A minibinder for a class II aldolase/adducin family protein, one substitution at a time

The target was a class II aldolase/adducin family protein from Desulfurobacteriaceae, or possibly one domain of it, with this sequence: MYEFLKEKKELVKVGKIIFESGLTDTHGGNISMRIDDYILIKKSGKMLGYLEPIDIVVTTVDENPMLDKNASIELKVHRAIYQAFPEVKGIVHAHSPYTVACSLVYDEIVPVDSEGKLLLGKIPVLSAKQVVSSDEVAQELPKLLKSSPVAVVKSHGPFAVGKTLEEALKYLSALENSCKIISILKAMEM

The starting design was a helical minibinder of 90 residues: SEEEEQDKRDAHEFQTLFEWLFILLMELAKAIANGDDEAAEALIEEIEETFEKLFAIAYRAASVREYLAGLRYYRRKYYRMRRRWRRRRQ

Computed backbone of the complex, before any changes:
Amino acid sequence: MYEFLKEKKELVKVGKIIFESGLTDTHGGNISMRIDDYILIKKSGKMLGYLEPIDIVVTTVDENPMLDKNASIELKVHRAIYQAFPEVKGIVHAHSPYTVACSLVYDEIVPVDSEGKLLLGKIPVLSAKQVVSSDEVAQELPKLLKSSPVAVVKSHGPFAVGKTLEEALKYLSALENSCKIISILKAMEM
Amino acid sequence: SEEEEQDKRDAHEFQTLFEWLFILLMELAKAIANGDDEAAEALIEEIEETFEKLFAIAYRAASVREYLAGLRYYRRKYYRMRRRWRRRRQ
């Protein structure tokens, strides 16, 4: 019986890390993993910090209205990314506060810390009319992810991608740390 | 309430079986494409048992009753796949 239990447990663990690290608010964010033609994604309305394996739904890379029904409202964005980049196997999205703050000020986030410079480079910010469950974001965000492992939806939050879920988490965390440093430096200007 | 707790258990069982159904349907399509008739026969048996369980839950559990139309649609798709495969073997 294929239950993807090992993979669901990995998503549960990463969700907890995102919440405990302050990378999101209590009910914000969504994470997914791709395995062959399947997408494993957080169930709609579930908190990342308190996921259980049953809170991870299994759907497919191609649309399936029956399986999609209880998935995160951001499924269309995750699916668009997986369809555009076969090598992407993990996606993390969170309402990371310093990243959101920087997205409201800059059209491109440029890390100033050594680790951010090494891992990320210049991070694109997408300005969209609708930022949640958005056809525009699903269409445009993959274009930005062609040359960057993370892109930020202005006012909403980052979407980070990786060959693994852990790699995607690394980029999300690195960006939030860079944005926190940028924000601290701005506050220190007297 | 006891009714709310039973509905939660039914909904969880339904979700697990429903995901399993789609895995089985995809594996059947692969088995047919590869000409693996023994695998196809085993998958058919398990698919039909899984449909039976899903319908039973959907008829008794309000929270998943909305899935009945979709279940009927995929059962029709499944029957067309099975009939086509059986004709090919003749």

Every statement about binding here was inferred from computed structures, and nothing was measured.

The site took in the target's N-terminal residues, a stretch around Y38, K43, I54 and V58, and a short helix bearing M66, L67 and K69. Binder helix 1 supplied most of the contacts. Its H12 and Q15 lay against target I54, while its E19 formed a salt bridge with target K8 and a hydrogen bond to the backbone of target V58. Binder W20 and I23 faced the target's N-terminus, binder M26 rested on target Y38 and T60, and binder F18 and F22 met the short helix. From binder helix 3, E66, Y67 and Y74 reached that same helix.

Each mutant was compared with the working design, meaning the best design up to that point, and a substitution was kept only if it improved on it.

With F22S, in binder helix 1, predicted affinity fell. The phenylalanine ring had rested against target N64, M66 and L67, and the serine mutant could not be placed on the target with confidence. A small hydroxyl side chain probably left this largely nonpolar patch uncovered.

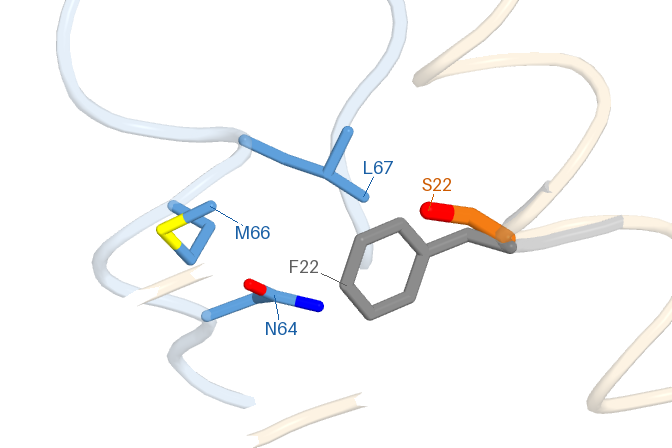
Binder F22S laid onto the earlier design's pose near target N64, M66 and L67, with the old side chain in gray, the new one in orange and target residues in blue. These views use one predicted model apiece and draw its polar contacts as dashes; the description keeps to bonds found in a majority of the models.

Q15K, on the same helix, lowered predicted affinity. The glutamine had hydrogen-bonded to target K43 and to the backbone of target I54, besides leaning on that isoleucine. No reliable complex emerged for the mutant, but a lysine side chain cannot accept a hydrogen bond as an amide can, and its positive charge may have repelled target K43.

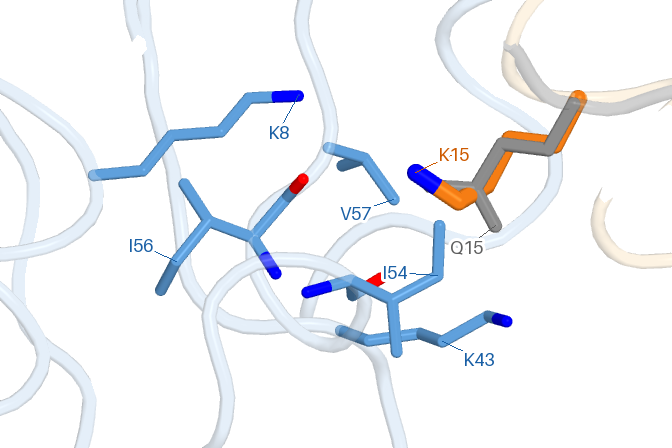
Binder Q15K overlaid on the earlier design's pose, among target K8, K43, I54, I56 and V57.

After I23L in helix 1, predicted affinity fell. The isoleucine had nestled among the target's aromatic Y2, F4 and Y38, whereas the leucine mutant's placement was uncertain. The two side chains share a size and differ in where they branch, so shape may have mattered here beyond hydrophobicity.

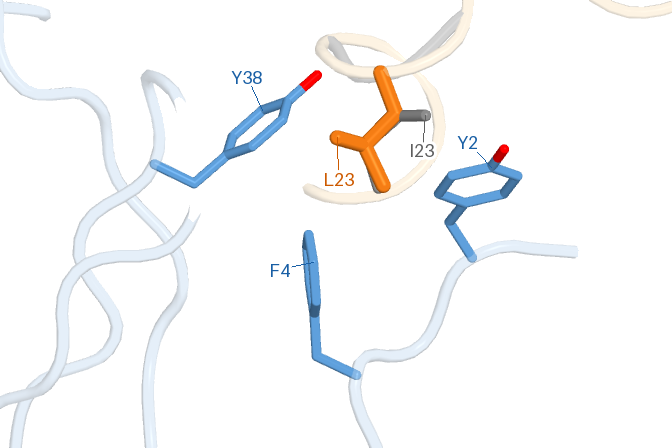
Binder I23L superimposed on the earlier design's pose, beside target Y2, F4 and Y38.

In binder helix 3, E66L brought a fall in predicted affinity. The glutamate had formed a salt bridge with target K69, and the mutant had no dependable binding arrangement. Leucine offers nothing to a lysine's charged tip, which made the missing charge pair a likely cause.

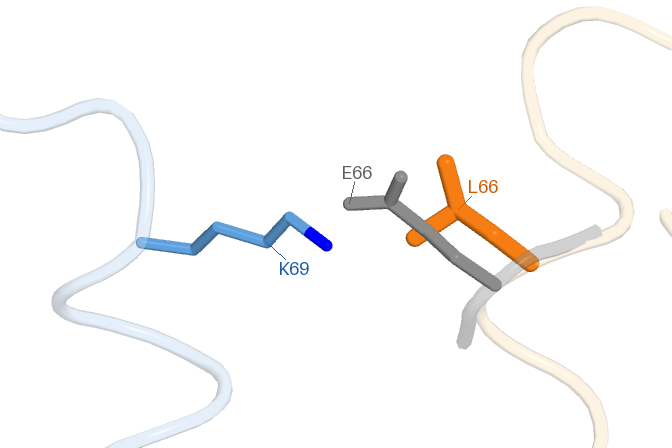
Binder E66L next to target K69.

F51L changed helix 2, and predicted affinity fell. The phenylalanine had made no consistent contact with the target, yet the mutant could not be confidently positioned. The contacts did not explain this result, although an effect on the binder's own packing was possible.

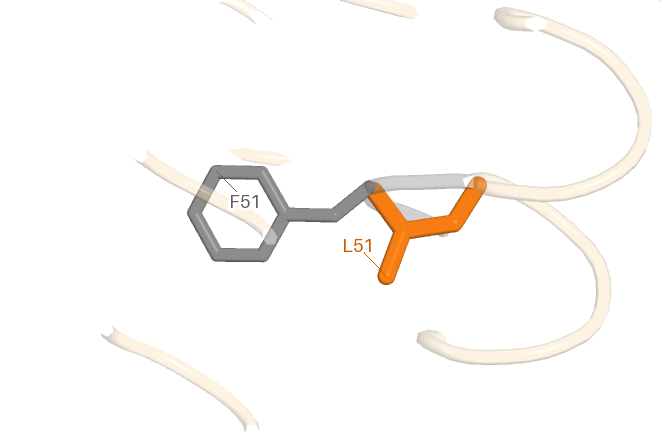
Binder F51L, with no target residue near enough to be drawn.

With T16L in helix 1, predicted affinity rose. Threonine had only grazed target I54, whereas leucine settled against it. Elsewhere, binder I23 lost its contact with target Y2. A longer, wholly nonpolar side chain is a natural partner for isoleucine, and that gain apparently outweighed the loss. The T16L mutant became the working design.

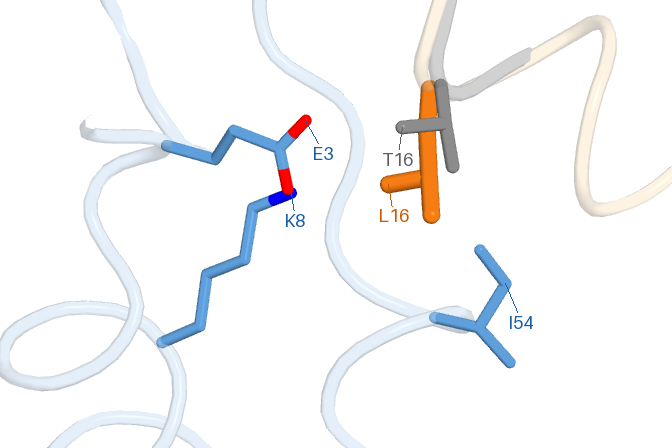
Binder T16L with target E3, K8 and I54.

On this background, Q15I made predicted affinity fall sharply. Isoleucine could not reproduce the glutamine's hydrogen bonds to target K43 and the backbone of target I54, and the modelled complex was unreliable. Taken with Q15K, this suggested that the position needed a neutral hydrogen-bonding group, for which neither positive charge nor nonpolar bulk could stand in.

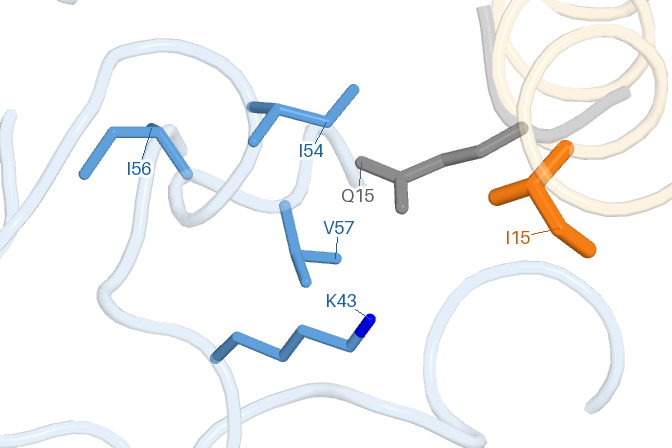
Binder Q15I with target K43, I54, I56 and V57.

W20I, in helix 1, produced a large fall in predicted affinity. In the working design the tryptophan lay against target M1, and with isoleucine there was no convincing fit to the target. A short, branched side chain may have been unable to reach the target's N-terminal loop.

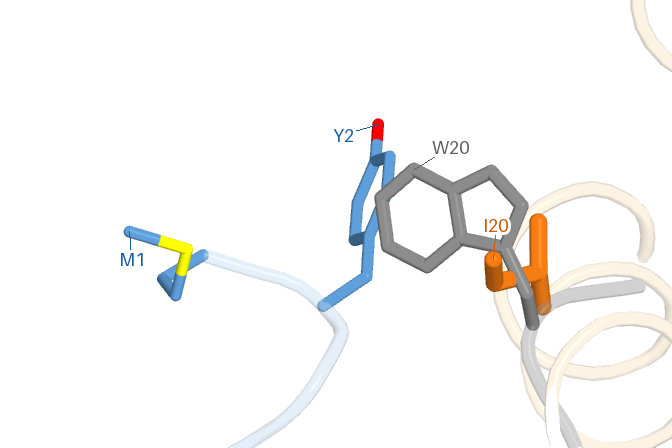
Binder W20I near target M1 and Y2.

For F22L, predicted affinity fell steeply. The ring that had covered target N64, M66 and L67 was gone, and the binder's position became uncertain. Because leucine is also hydrophobic, nonpolar character alone seemed insufficient, and the broad, flat face of phenylalanine probably mattered.

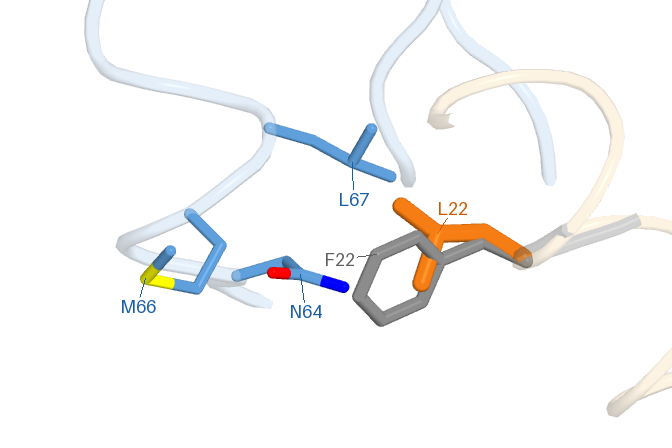
Binder F22L laid onto the earlier design's pose, by target N64, M66 and L67.

W20R raised predicted affinity. The tryptophan's contact with target M1 gave way to a salt bridge between arginine and target E3. Binder L16 also gained contact with target Y2, and binder I23 with target E3. Arginine carries its charge at the end of a long side chain, and pairing it with the glutamate may have helped seat the target's N-terminal loop against helix 1. The working design now carried T16L/W20R.

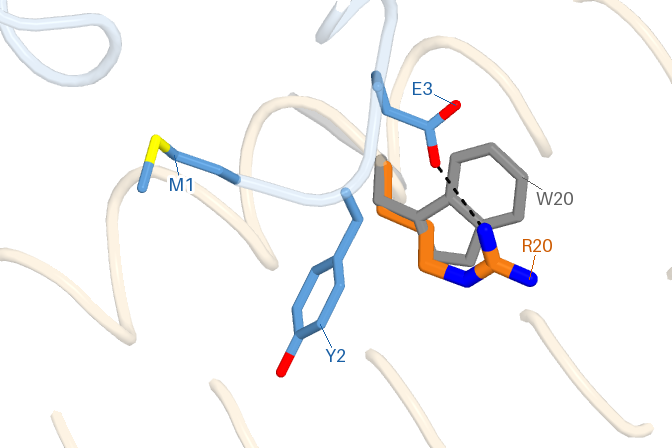
Binder W20R beside target M1, Y2 and E3.

At the same position, R20M led to a large fall in predicted affinity. Methionine lay against target M1 and Y2, much as tryptophan had in the starting design, but the salt bridge to target E3 disappeared. Across tryptophan, isoleucine, methionine and arginine, the simplest reading was that this loop rewarded a charge partner more than nonpolar contact. The arginine stayed.

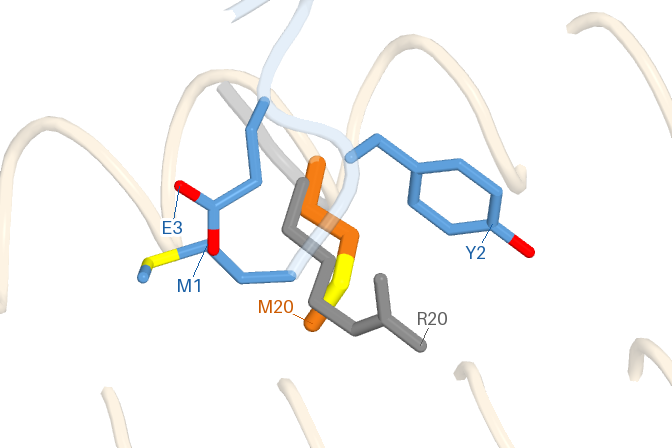
Binder R20M beside target M1, Y2 and E3.

With F18V in helix 1, predicted affinity rose sharply. Phenylalanine had touched target M66 and L67, while valine reached only M66. Binder L71, in helix 3, now met target M66 as well, and binder Q15 stopped leaning on target I54 but kept its hydrogen bonds. The bulky ring may have crowded this part of the interface, so that a smaller residue let target M66 fit better against helix 3. The working design became T16L/F18V/W20R.

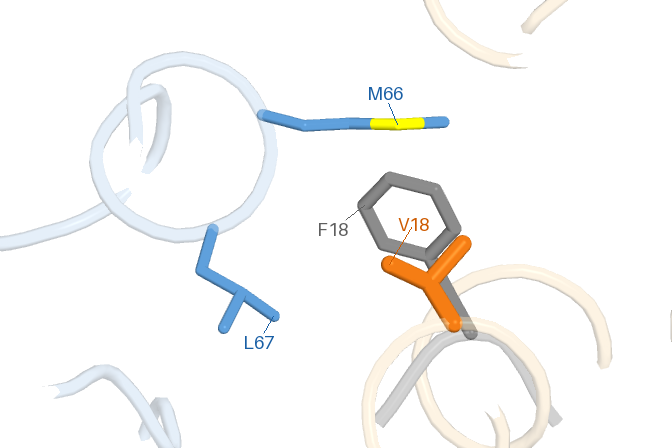
Binder F18V with target M66 and L67.

V18N followed, and predicted affinity rose. In place of valine's nonpolar contact with target M66, asparagine made a hydrogen bond to that residue's backbone, although binder Y67 lost its hydrogen bond to target N70. A compact amide plausibly preserved the room made by removing the ring while giving the target backbone a polar partner. The asparagine was carried forward into the working design.

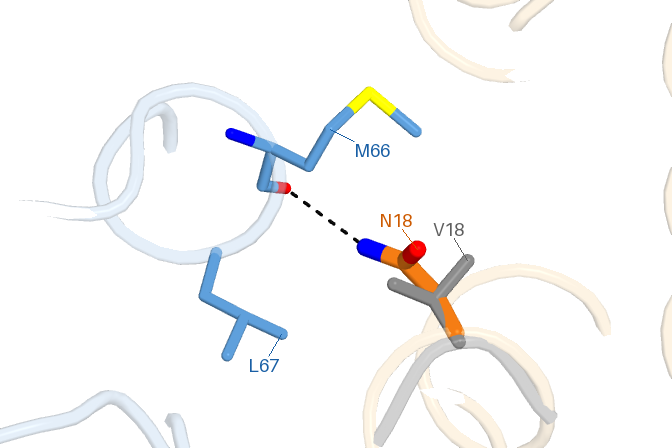
Binder V18N with target M66 and L67.

Under F22A, predicted affinity fell. Alanine still touched target L67 but lost the ring's contacts with target N64 and M66. Binder Y67 regained its hydrogen bond to target N70, and binder Y74 formed one to target N64, yet these apparently did not make up the difference. Serine, leucine and alanine had all fallen short, consistent with a need for the ring's coverage, though their differing backgrounds prevented ranking them against one another.

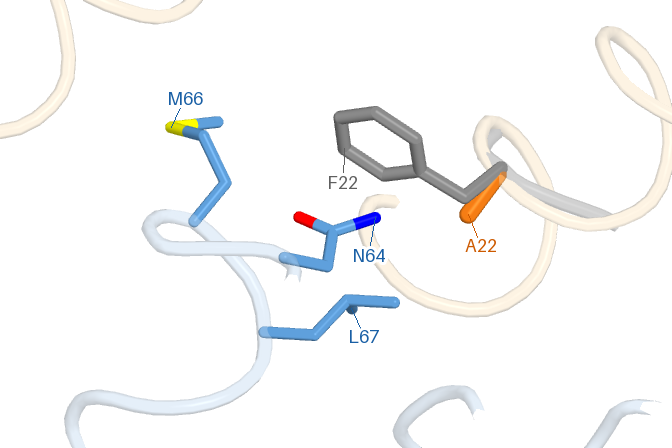
Binder F22A near target N64, M66 and L67.

N18E lowered predicted affinity. Glutamate touched target M66 and formed a salt bridge with target K69, but gave up the backbone hydrogen bond. Meanwhile binder E66 lost its own salt bridge to target K69, and binder Y67 lost contact with target M66. The new charge seemed to compete for a lysine that already had a partner, so the salt bridge merely changed hands while other contacts were lost.

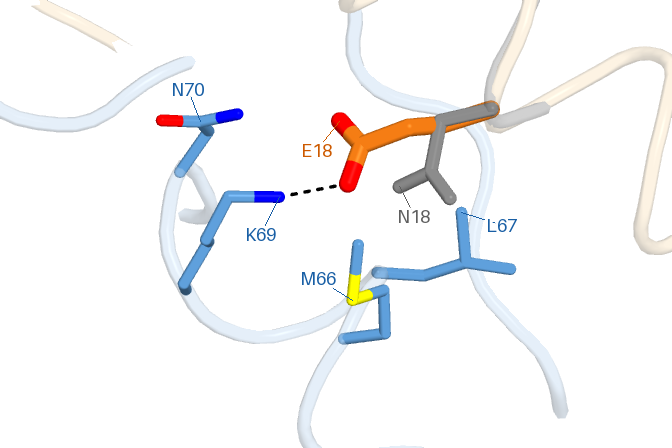
Binder N18E among target M66, L67, K69 and N70.

The best design overall carried T16L/F18N/W20R relative to the start. Its predicted affinity was far higher than the starting design's, and its interface was modelled with confidence. Its sequence was: SEEEEQDKRDAHEFQLLNERLFILLMELAKAIANGDDEAAEALIEEIEETFEKLFAIAYRAASVREYLAGLRYYRRKYYRMRRRWRRRRQ

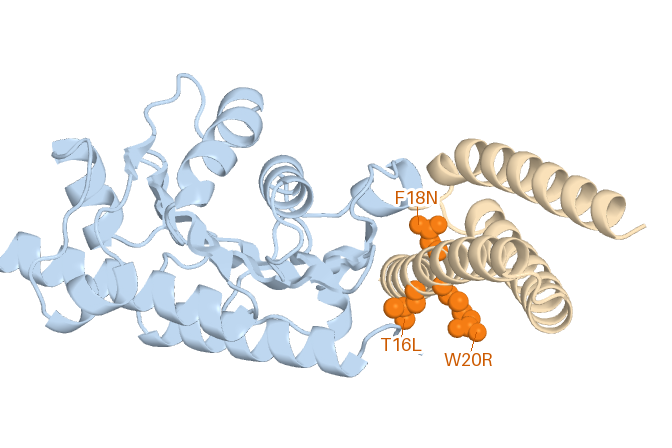
The whole final complex, with the target in pale blue, the binder in pale orange and the side chains changed by T16L/F18N/W20R as orange spheres.

The predictions favored a binder whose helix 1 matched each part of the site with a particular chemistry. Near target K43 and I54, that meant a neutral amide at binder position 15 and a nonpolar leucine at 16. Toward the target's N-terminal loop, it meant arginine at binder position 20 to pair with target E3, and isoleucine at 23 against target F4 and Y38. At the short target helix, it meant an aromatic ring at binder position 22, a compact residue at 18, preferably asparagine to bond with the backbone, and glutamate at binder position 66 for target K69. Binder H12, E19, M26, Y67, L71 and Y74 also contributed to the final interface, but were never varied.

The predictions disfavored lysine or isoleucine at binder position 15, a bulky ring or a competing negative charge at 18, hydrophobic side chains at 20, and smaller, nonaromatic ones at 22. They also argued against leucine at binder positions 23, 51 and 66, even where the exchange looked conservative or lay away from the interface.